# Side-chain substitutions in a minibinder against a Hydra APOPT family protein

The target is the mitochondrial-like APOPT family protein CBG23705 from Hydra vulgaris.

Target sequence: MIKNSTKALPLYAKLYRNLNTSLKVFKEPVPTLNSDWVGPADPDSNIRKIIYSKSTSDLETFHHKQRTNDYIWNDMFWREHNKKFFHEKSKFLETFKSIPESGNDASDSLSVFYKKFLEENKNLYDQYNREWYRRNFYSLMLSFRVALSNLFSNSKL

Starting binder sequence: MSKKEKKKKIIELIIAIPFTIAFLKNSIEQYIQFPNGDDNSKRLSVILVYIGILRGLIKALKKALKE

Computed backbone of the complex, before any changes:
């Protein structure tokens, strides 16, 4: 997404962004590239997509497929989580804005909101962390098998 | 060092080197994919340490193979 606009350009930036989004879909390289490609950090998930180059090894191809699956899972989780967080934060701030000031700082109230949000979502974070460690361990073992295969193919490590 | 102990050490190095390579590849990919400032400093430090460890493991293996 390209976004560096003044107020006088919001409509133009909106039209350009919509066109650029269509061109962005066509700009992503296809899997037949000679080298890996790293995309920009997604504005919602803050994660970079990696598109792996074509591999001659079935094991490495399978490993790349599992890494892509892990990316999709991570992207979906953080996109939904960030949307929920900002939605609830916005609702909290609207409630705070409608209350007459009592002499307390708004940042103190935000600290209470952050603590409550973390507590309410603790089970979600625990489930995410367990799944992340499972996926990361599986990916590490696949990467180890690829590295071991390459070691015996190349005597000069 | 006995002949048996030397053989065991060589086997351990042959296993440790590809695991260290795999760990480095995964750590570098995570460093690239997740551009968060605080975590990235820790990830970069881990990467640099393990590059040093890999160099040491390769050196140790070359020495053990020479006798």
């Amino acid at each position: 997404m390209i976004k560096n606009s003044t107020k006088a350009l919001p409509l133009y930036a909106k039209l350009y962004r919509n066109l650029n989004t269509s061109l962005k879909v066509f700009k992503e390289p296809v899997p037949t590239l000679n080298s890996d490609w790293v995309g920009p950090a997604d504005p919602d998930s803050n994660i970079r997509k990696i598109i792996y180059s074509k591999s001659t090894s079935d094991l490495e191809t399978f490993h790349h497929k599992q890494r892509t699956n892990d990316y999709i899972w991570n992207d979906m989780f953080w996109r939904e989580h960030n949307k929920k967080f900002f939605h609830e934060k916005s609702k909290f701030l609207e409630t705070f804005k409608s209350i007459p000031e009592s002499g307390n700082d708004a940042s103190d109230s935000l600290s209470v909101f952050y603590k409550k949000f973390l507590e309410e979502n603790k089970n979600l974070y625990d489930q995410y962390n367990r799944e992340w460690y499972r996926r990361n361990f599986y990916s590490l073992m696949l990467s180890f098998r690829v590295a071991l295969s390459n070691l015996f193919s190349n005597s000069k490590l | 060092m006995s002949k048996k102990e030397k053989k065991k050490k060589i086997i351990e190095l042959i296993i440790a080197i590809p695991f260290t390579i795999a760990f480095l590849k995964n750590s570098i990919e995570q460093y690239i994919q997740f551009p968060n400032g605080d975590d990235n400093s820790k990830r970069l430090s881990v990467i640099l340490v393990y590059i040093g460890i890999l160099r040491g493991l390769i050196k140790a293996l070359k020495k053990a193979l020479k006798e």

All structures and outcomes described here come from prediction, and none has been measured.

## 1. A22F and F23P

The starting binder, which serves as the first parent, receives A22F and F23P in its first helix. A22 rests against target S143 and F144, while F23 only grazes target L140. The pair is predicted to be severely damaging, and no reliable complex emerges. Phenylalanine may crowd a snug site, or proline may disrupt the helix.

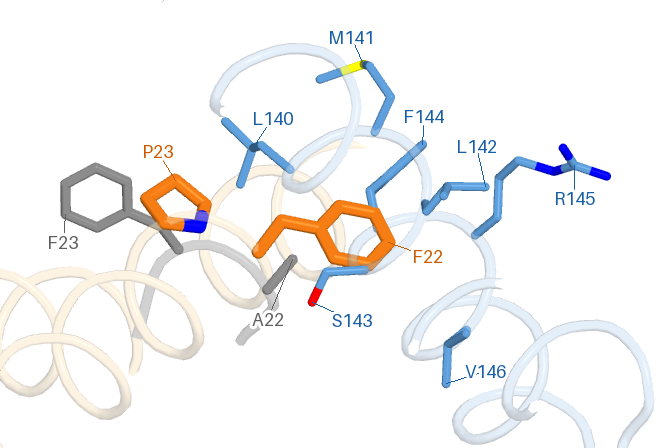
A22F and F23P on the parent's pose near target L140, S143 and F144, with old side chains gray, new ones orange and target residues blue. Here and below, any dashes link polar atoms that lie close in one sampled model; the text follows the consensus of the predictions, so the two can differ.

## 2. I17E

I17E places an acid at a first-helix position that has no consistent contact with the target. This design ranks far worse than the parent and cannot be placed with confidence. Lost contacts do not explain the result, although a charge may be unwelcome in such a hydrophobic stretch of helix.

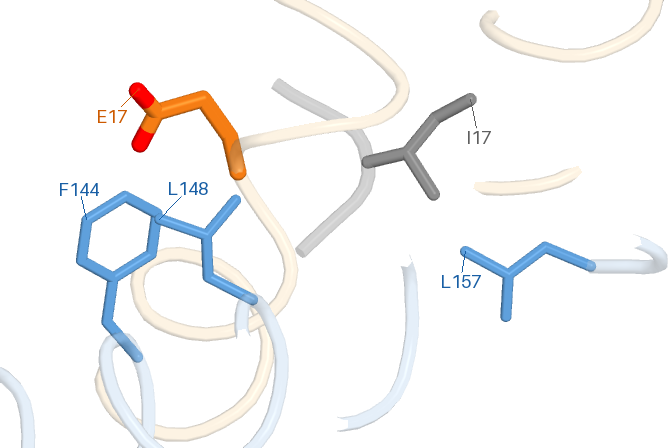
I17E on the parent's pose, with target F144, L148 and L157.

## 3. I15Y and I58S

I15Y enlarges a first-helix residue that brushes target F144, and I58S shrinks a second-helix residue with no regular target partner. The result is a large predicted loss, with the binding mode unresolved. Tyrosine might fit poorly, or serine might loosen the binder's own fold.

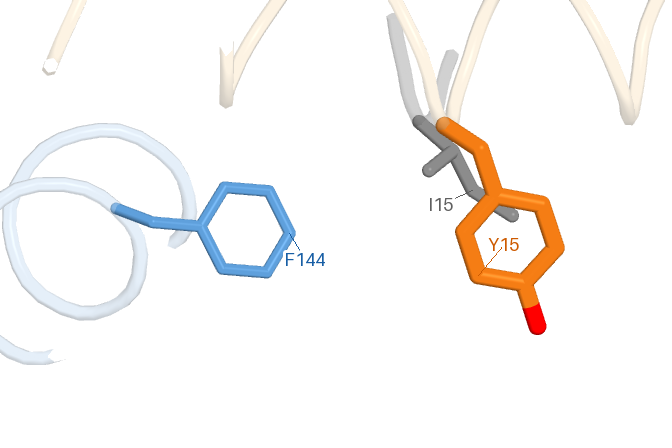
I15Y on the parent's pose, beside target F144.

## 4. I14V

I14V trims one carbon from a first-helix side chain in faint contact with target L148 and L151. The substitution is predicted to be harmless, but offers no clear advantage and is not kept. Valine makes the same light contacts, suggesting that the extra carbon contributes little. Elsewhere, binder Q33 gains packing against target I47 and R48.

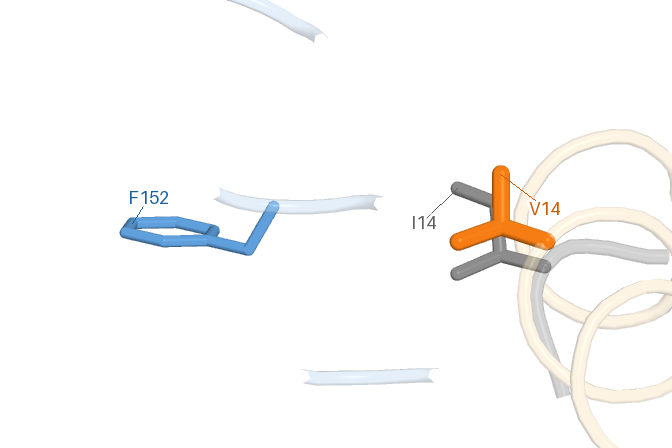
I14V, shown with target F152.

## 5. I32H and P35L

I32H and P35L alter the end of the first helix and the following loop. I32 lies against target V38 and hydrogen-bonds through the backbone with target R48, while P35 skims target A41, N46 and R48. The design ranks far worse, yielding no dependable complex. Histidine may suit the valine poorly, or the loop may need proline's rigidity.

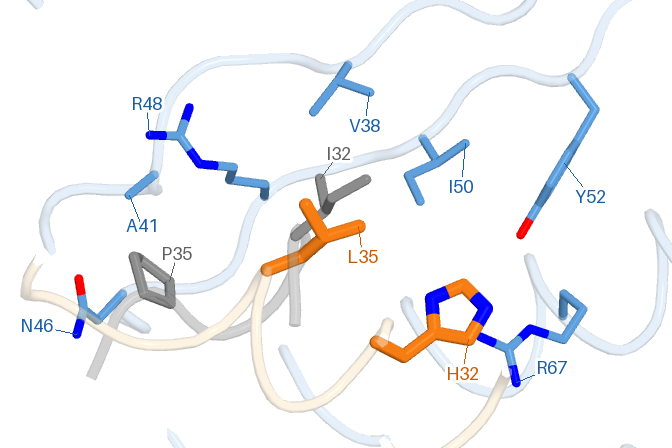
I32H and P35L on the parent's pose, with target V38, A41, N46 and R48.

## 6. N26D

N26D turns a first-helix amide lying against target L140 into an acid of nearly the same shape. It is predicted to weaken binding greatly, and the binder's position becomes uncertain. Charge is the likely cause, since stripping water from a carboxylate beside a leucine is costly.

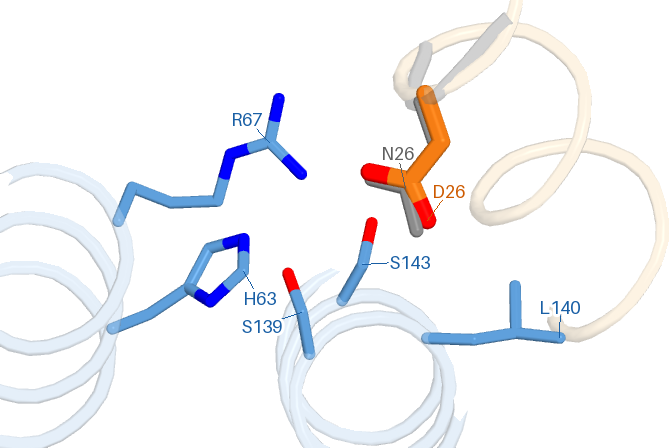
N26D on the parent's pose, with target R67, S139, L140 and S143.

## 7. P18A

P18A replaces a proline within the first helix that touches target F144, A147, L148 and L151. This is predicted to be advantageous, and the design becomes the parent. Alanine keeps all of those partners except L151. Binder I15 now settles against target F144, and binder Q33 against target I47 and R48. Alanine restores a backbone amide hydrogen, probably allowing a more regular helix while remaining small enough to fit.

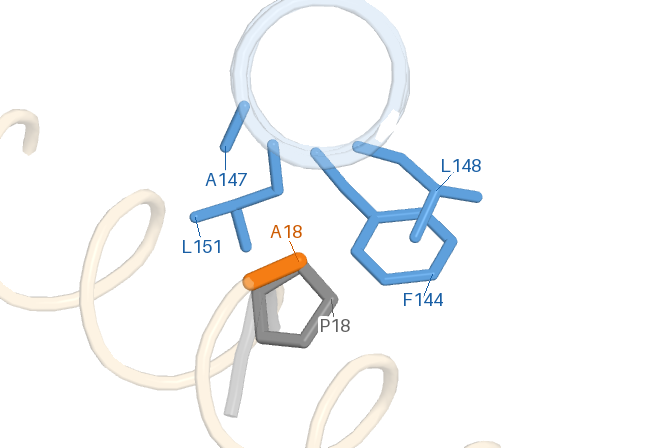
P18A among target F144, A147, L148 and L151.

## 8. L48K

L48K introduces a positive charge into the binder's second helix, where the leucine has no lasting contact with the target. The substitution is predicted to be very harmful, leaving no credible binding mode. Interface contacts offer no explanation, but the leucine may help hold the binder's helices together.

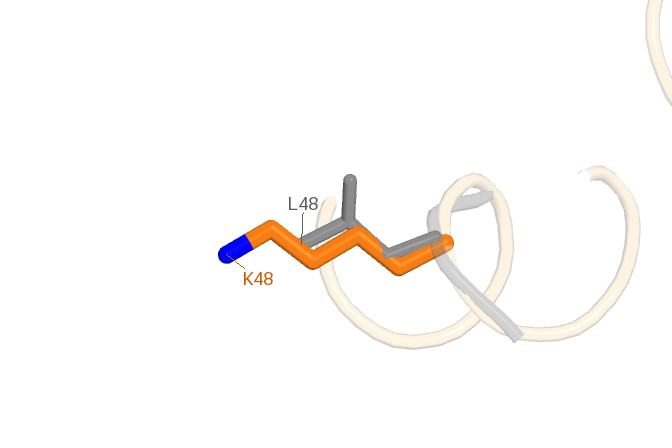
L48K on the parent's pose, with no target residue near enough to draw.

## 9. F23Y and E29N

F23Y and E29N both fall in the first helix. F23 lightly touches target L140, whereas E29 lies against target I50 and Y52, hydrogen-bonds to that tyrosine and forms a salt bridge with target R67. Together they bring a large predicted loss, and the complex is poorly defined. Short, neutral asparagine cannot preserve the salt bridge, a plausible cause, though the tyrosine may also contribute.

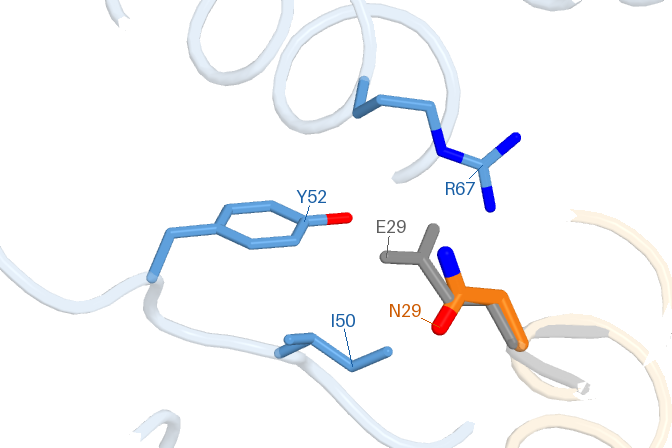
E29N on the parent's pose, with target I50, Y52 and R67.

## 10. F19Y and F34H

F19Y and F34H make two aromatic residues more polar. F19, in the first helix, sits against target L140 and F144, and F34, in the loop, against target I47. The design ranks far below the parent, with no trustworthy placement. Either substitution could be responsible, since each brings polar atoms to a hydrophobic contact.

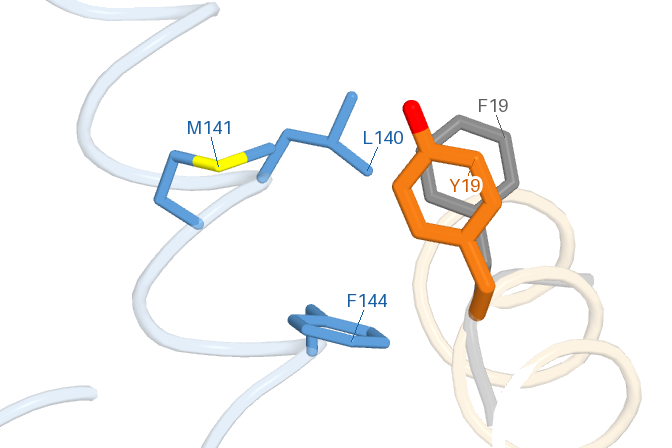
F19Y on the parent's pose, with target L140, M141 and F144.

## 11. P35S

P35S replaces the loop proline, which in the current parent leans on target R48. The substitution is predicted to weaken binding. Serine forms a hydrogen bond to that arginine, but binder Q33 loses its packing against target I47 and R48. The new bond apparently fails to compensate, perhaps because proline holds the loop in a useful shape.

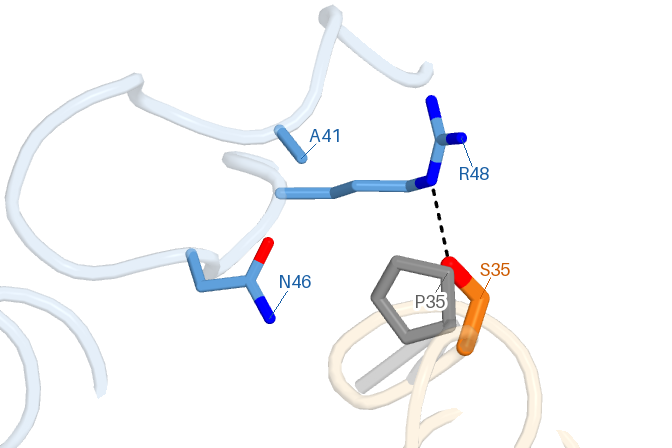
P35S near target A41, N46 and R48.

## 12. N26L and Q30N

N26L and Q30N lie one turn apart on the first helix, where N26 touches target L140 and Q30 hydrogen-bonds to target N136. The pair is predicted to strengthen binding, and this design becomes the parent.

L26 contacts target R67 and S139 as well as L140, while N30 hydrogen-bonds to both target R67 and N136. Binder F34 gains contact with target N74, although binder Q33 loses its packing on target I47, and binder P35 on target R48. Leucine plausibly suits the surface that disfavors aspartate, and the shorter amide may link two polar partners neatly. Neither substitution is tested alone, so the credit cannot be divided.

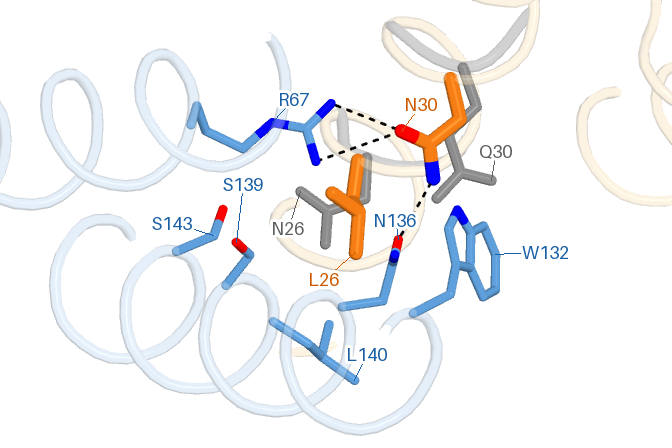
N26L and Q30N with target R67, N136, S139 and L140.

## 13. E29M

E29M substitutes an uncharged chain of similar length for the glutamate that engages target I50, Y52 and R67. The design ranks worse than the parent. Methionine retains only the contact with I50, suggesting that the carboxylate's hydrogen bond and salt bridge matter beyond simply filling the space.

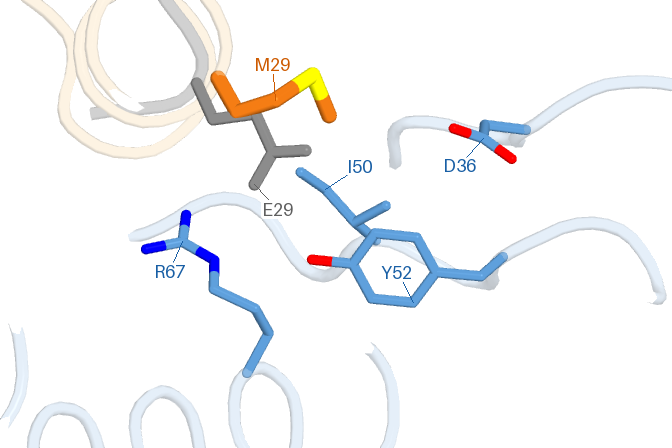
E29M beside target I50, Y52 and R67.

## 14. I21R

I21R puts a long, charged side chain in place of a first-helix isoleucine resting on target A147. It is predicted to be tolerated, ranking about level with the parent, which is retained. Arginine only brushes target A147 and N150. The position probably lies at the rim of the interface, where a charge can reach water.

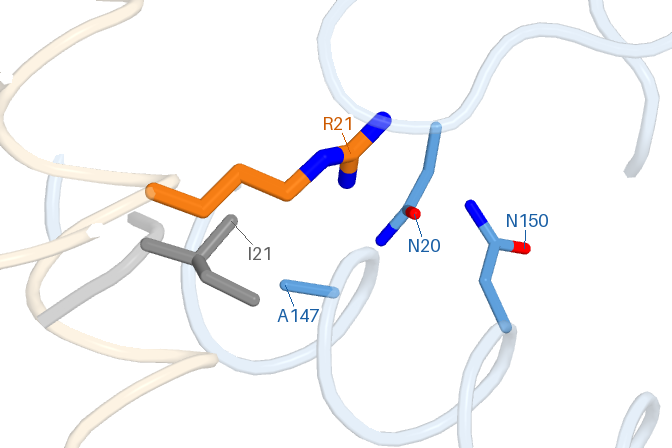
I21R near target A147 and N150.

## 15. F19L and I28T

F19L removes the aromatic ring that meets target L140 and F144, while I28T alters a first-helix residue with no persistent target contact. The combination is predicted to be highly damaging, and no convincing complex forms. Leucine may cover the patch less fully, or threonine, which favors helices less than isoleucine, may destabilize the binder.

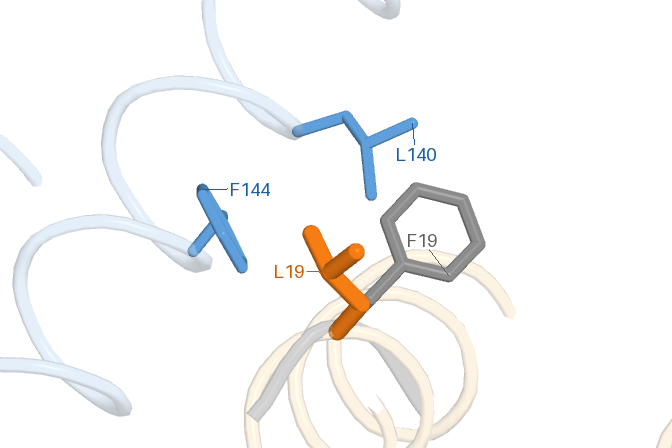
F19L on the parent's pose, with target L140 and F144.

## 16. I28T and N36G

I28T, again at a position lacking a regular target partner, is paired with N36G in the loop. N36 touches target N46 and hydrogen-bonds to it. This design ranks far worse, and its binding mode is uncertain. Glycine removes the side chain and may slacken the loop. I28T is also suspect, being common to two large losses, but it is never isolated.

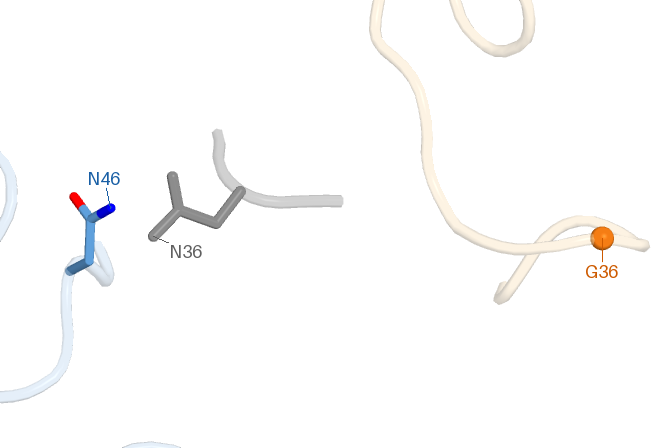
N36G on the parent's pose, beside target N46.

## 17. E29I and N36F

E29I and N36F make two polar positions hydrophobic. E29 hydrogen-bonds to target Y52 and pairs with target R67, while N36 hydrogen-bonds to target N46. The outcome is a predicted loss. I29 merely grazes target I50, Y52 and R67, and F36 lies against target I47 and W78. Binder F34 also reaches target W132, and binder P35 meets target N46. The added packing seems insufficient to offset the missing polar bonds.

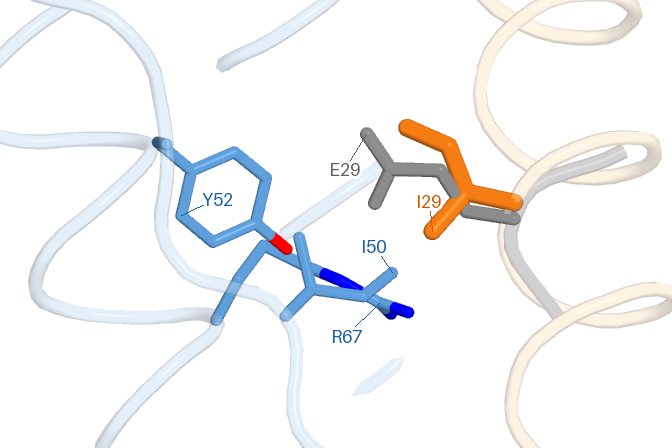
E29I with target I50, Y52 and R67.

## What the predictions favor

The best design carries P18A, N26L and Q30N. It ranks far better than the starting binder and has a confidently predicted interface.

Final binder sequence: MSKKEKKKKIIELIIAIAFTIAFLKLSIENYIQFPNGDDNSKRLSVILVYIGILRGLIKALKKALKE

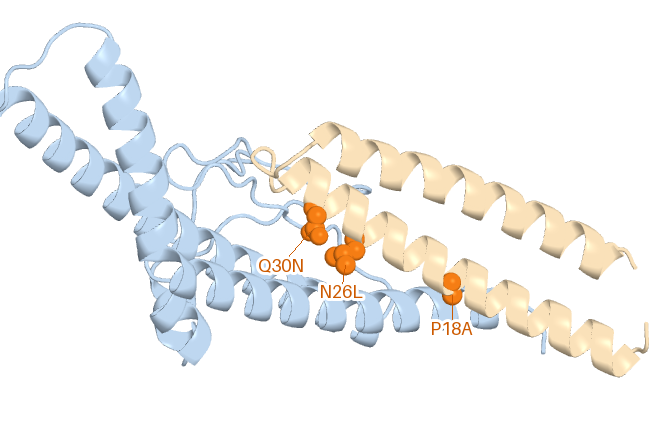
The final complex, with the target pale blue, the binder pale orange and side chains that differ from the start as orange spheres.

The predictions favor a regular, hydrophobic first helix laid along the target from L140 to F152. Small alanines at binder positions 18 and 22 flank F19 around target F144, with binder I14, I15, I17 and I21 extending the contact and L26 covering target L140. Valine is tolerated at position 14, and arginine at 21.

Further along, the favored contacts are largely polar. Binder E29 engages target Y52 and R67, and every design that replaces it ranks worse. Binder N30 links target R67 and N136, and binder Q33 hydrogen-bonds to target R67 and the backbone of R48. Binder I32 and F34 cover target V38 and I47 respectively, P35 probably shapes the loop, and N36 pairs with target N46.

The predictions argue against acids at binder positions 17 and 26, proline within the first helix, and giving up E29 or P35. Although the evidence comes from paired substitutions, they also suggest leaving F19, A22 and I28 intact. Hydrophobic residues away from the interface, such as binder L48, deserve similar care, as they may support the fold.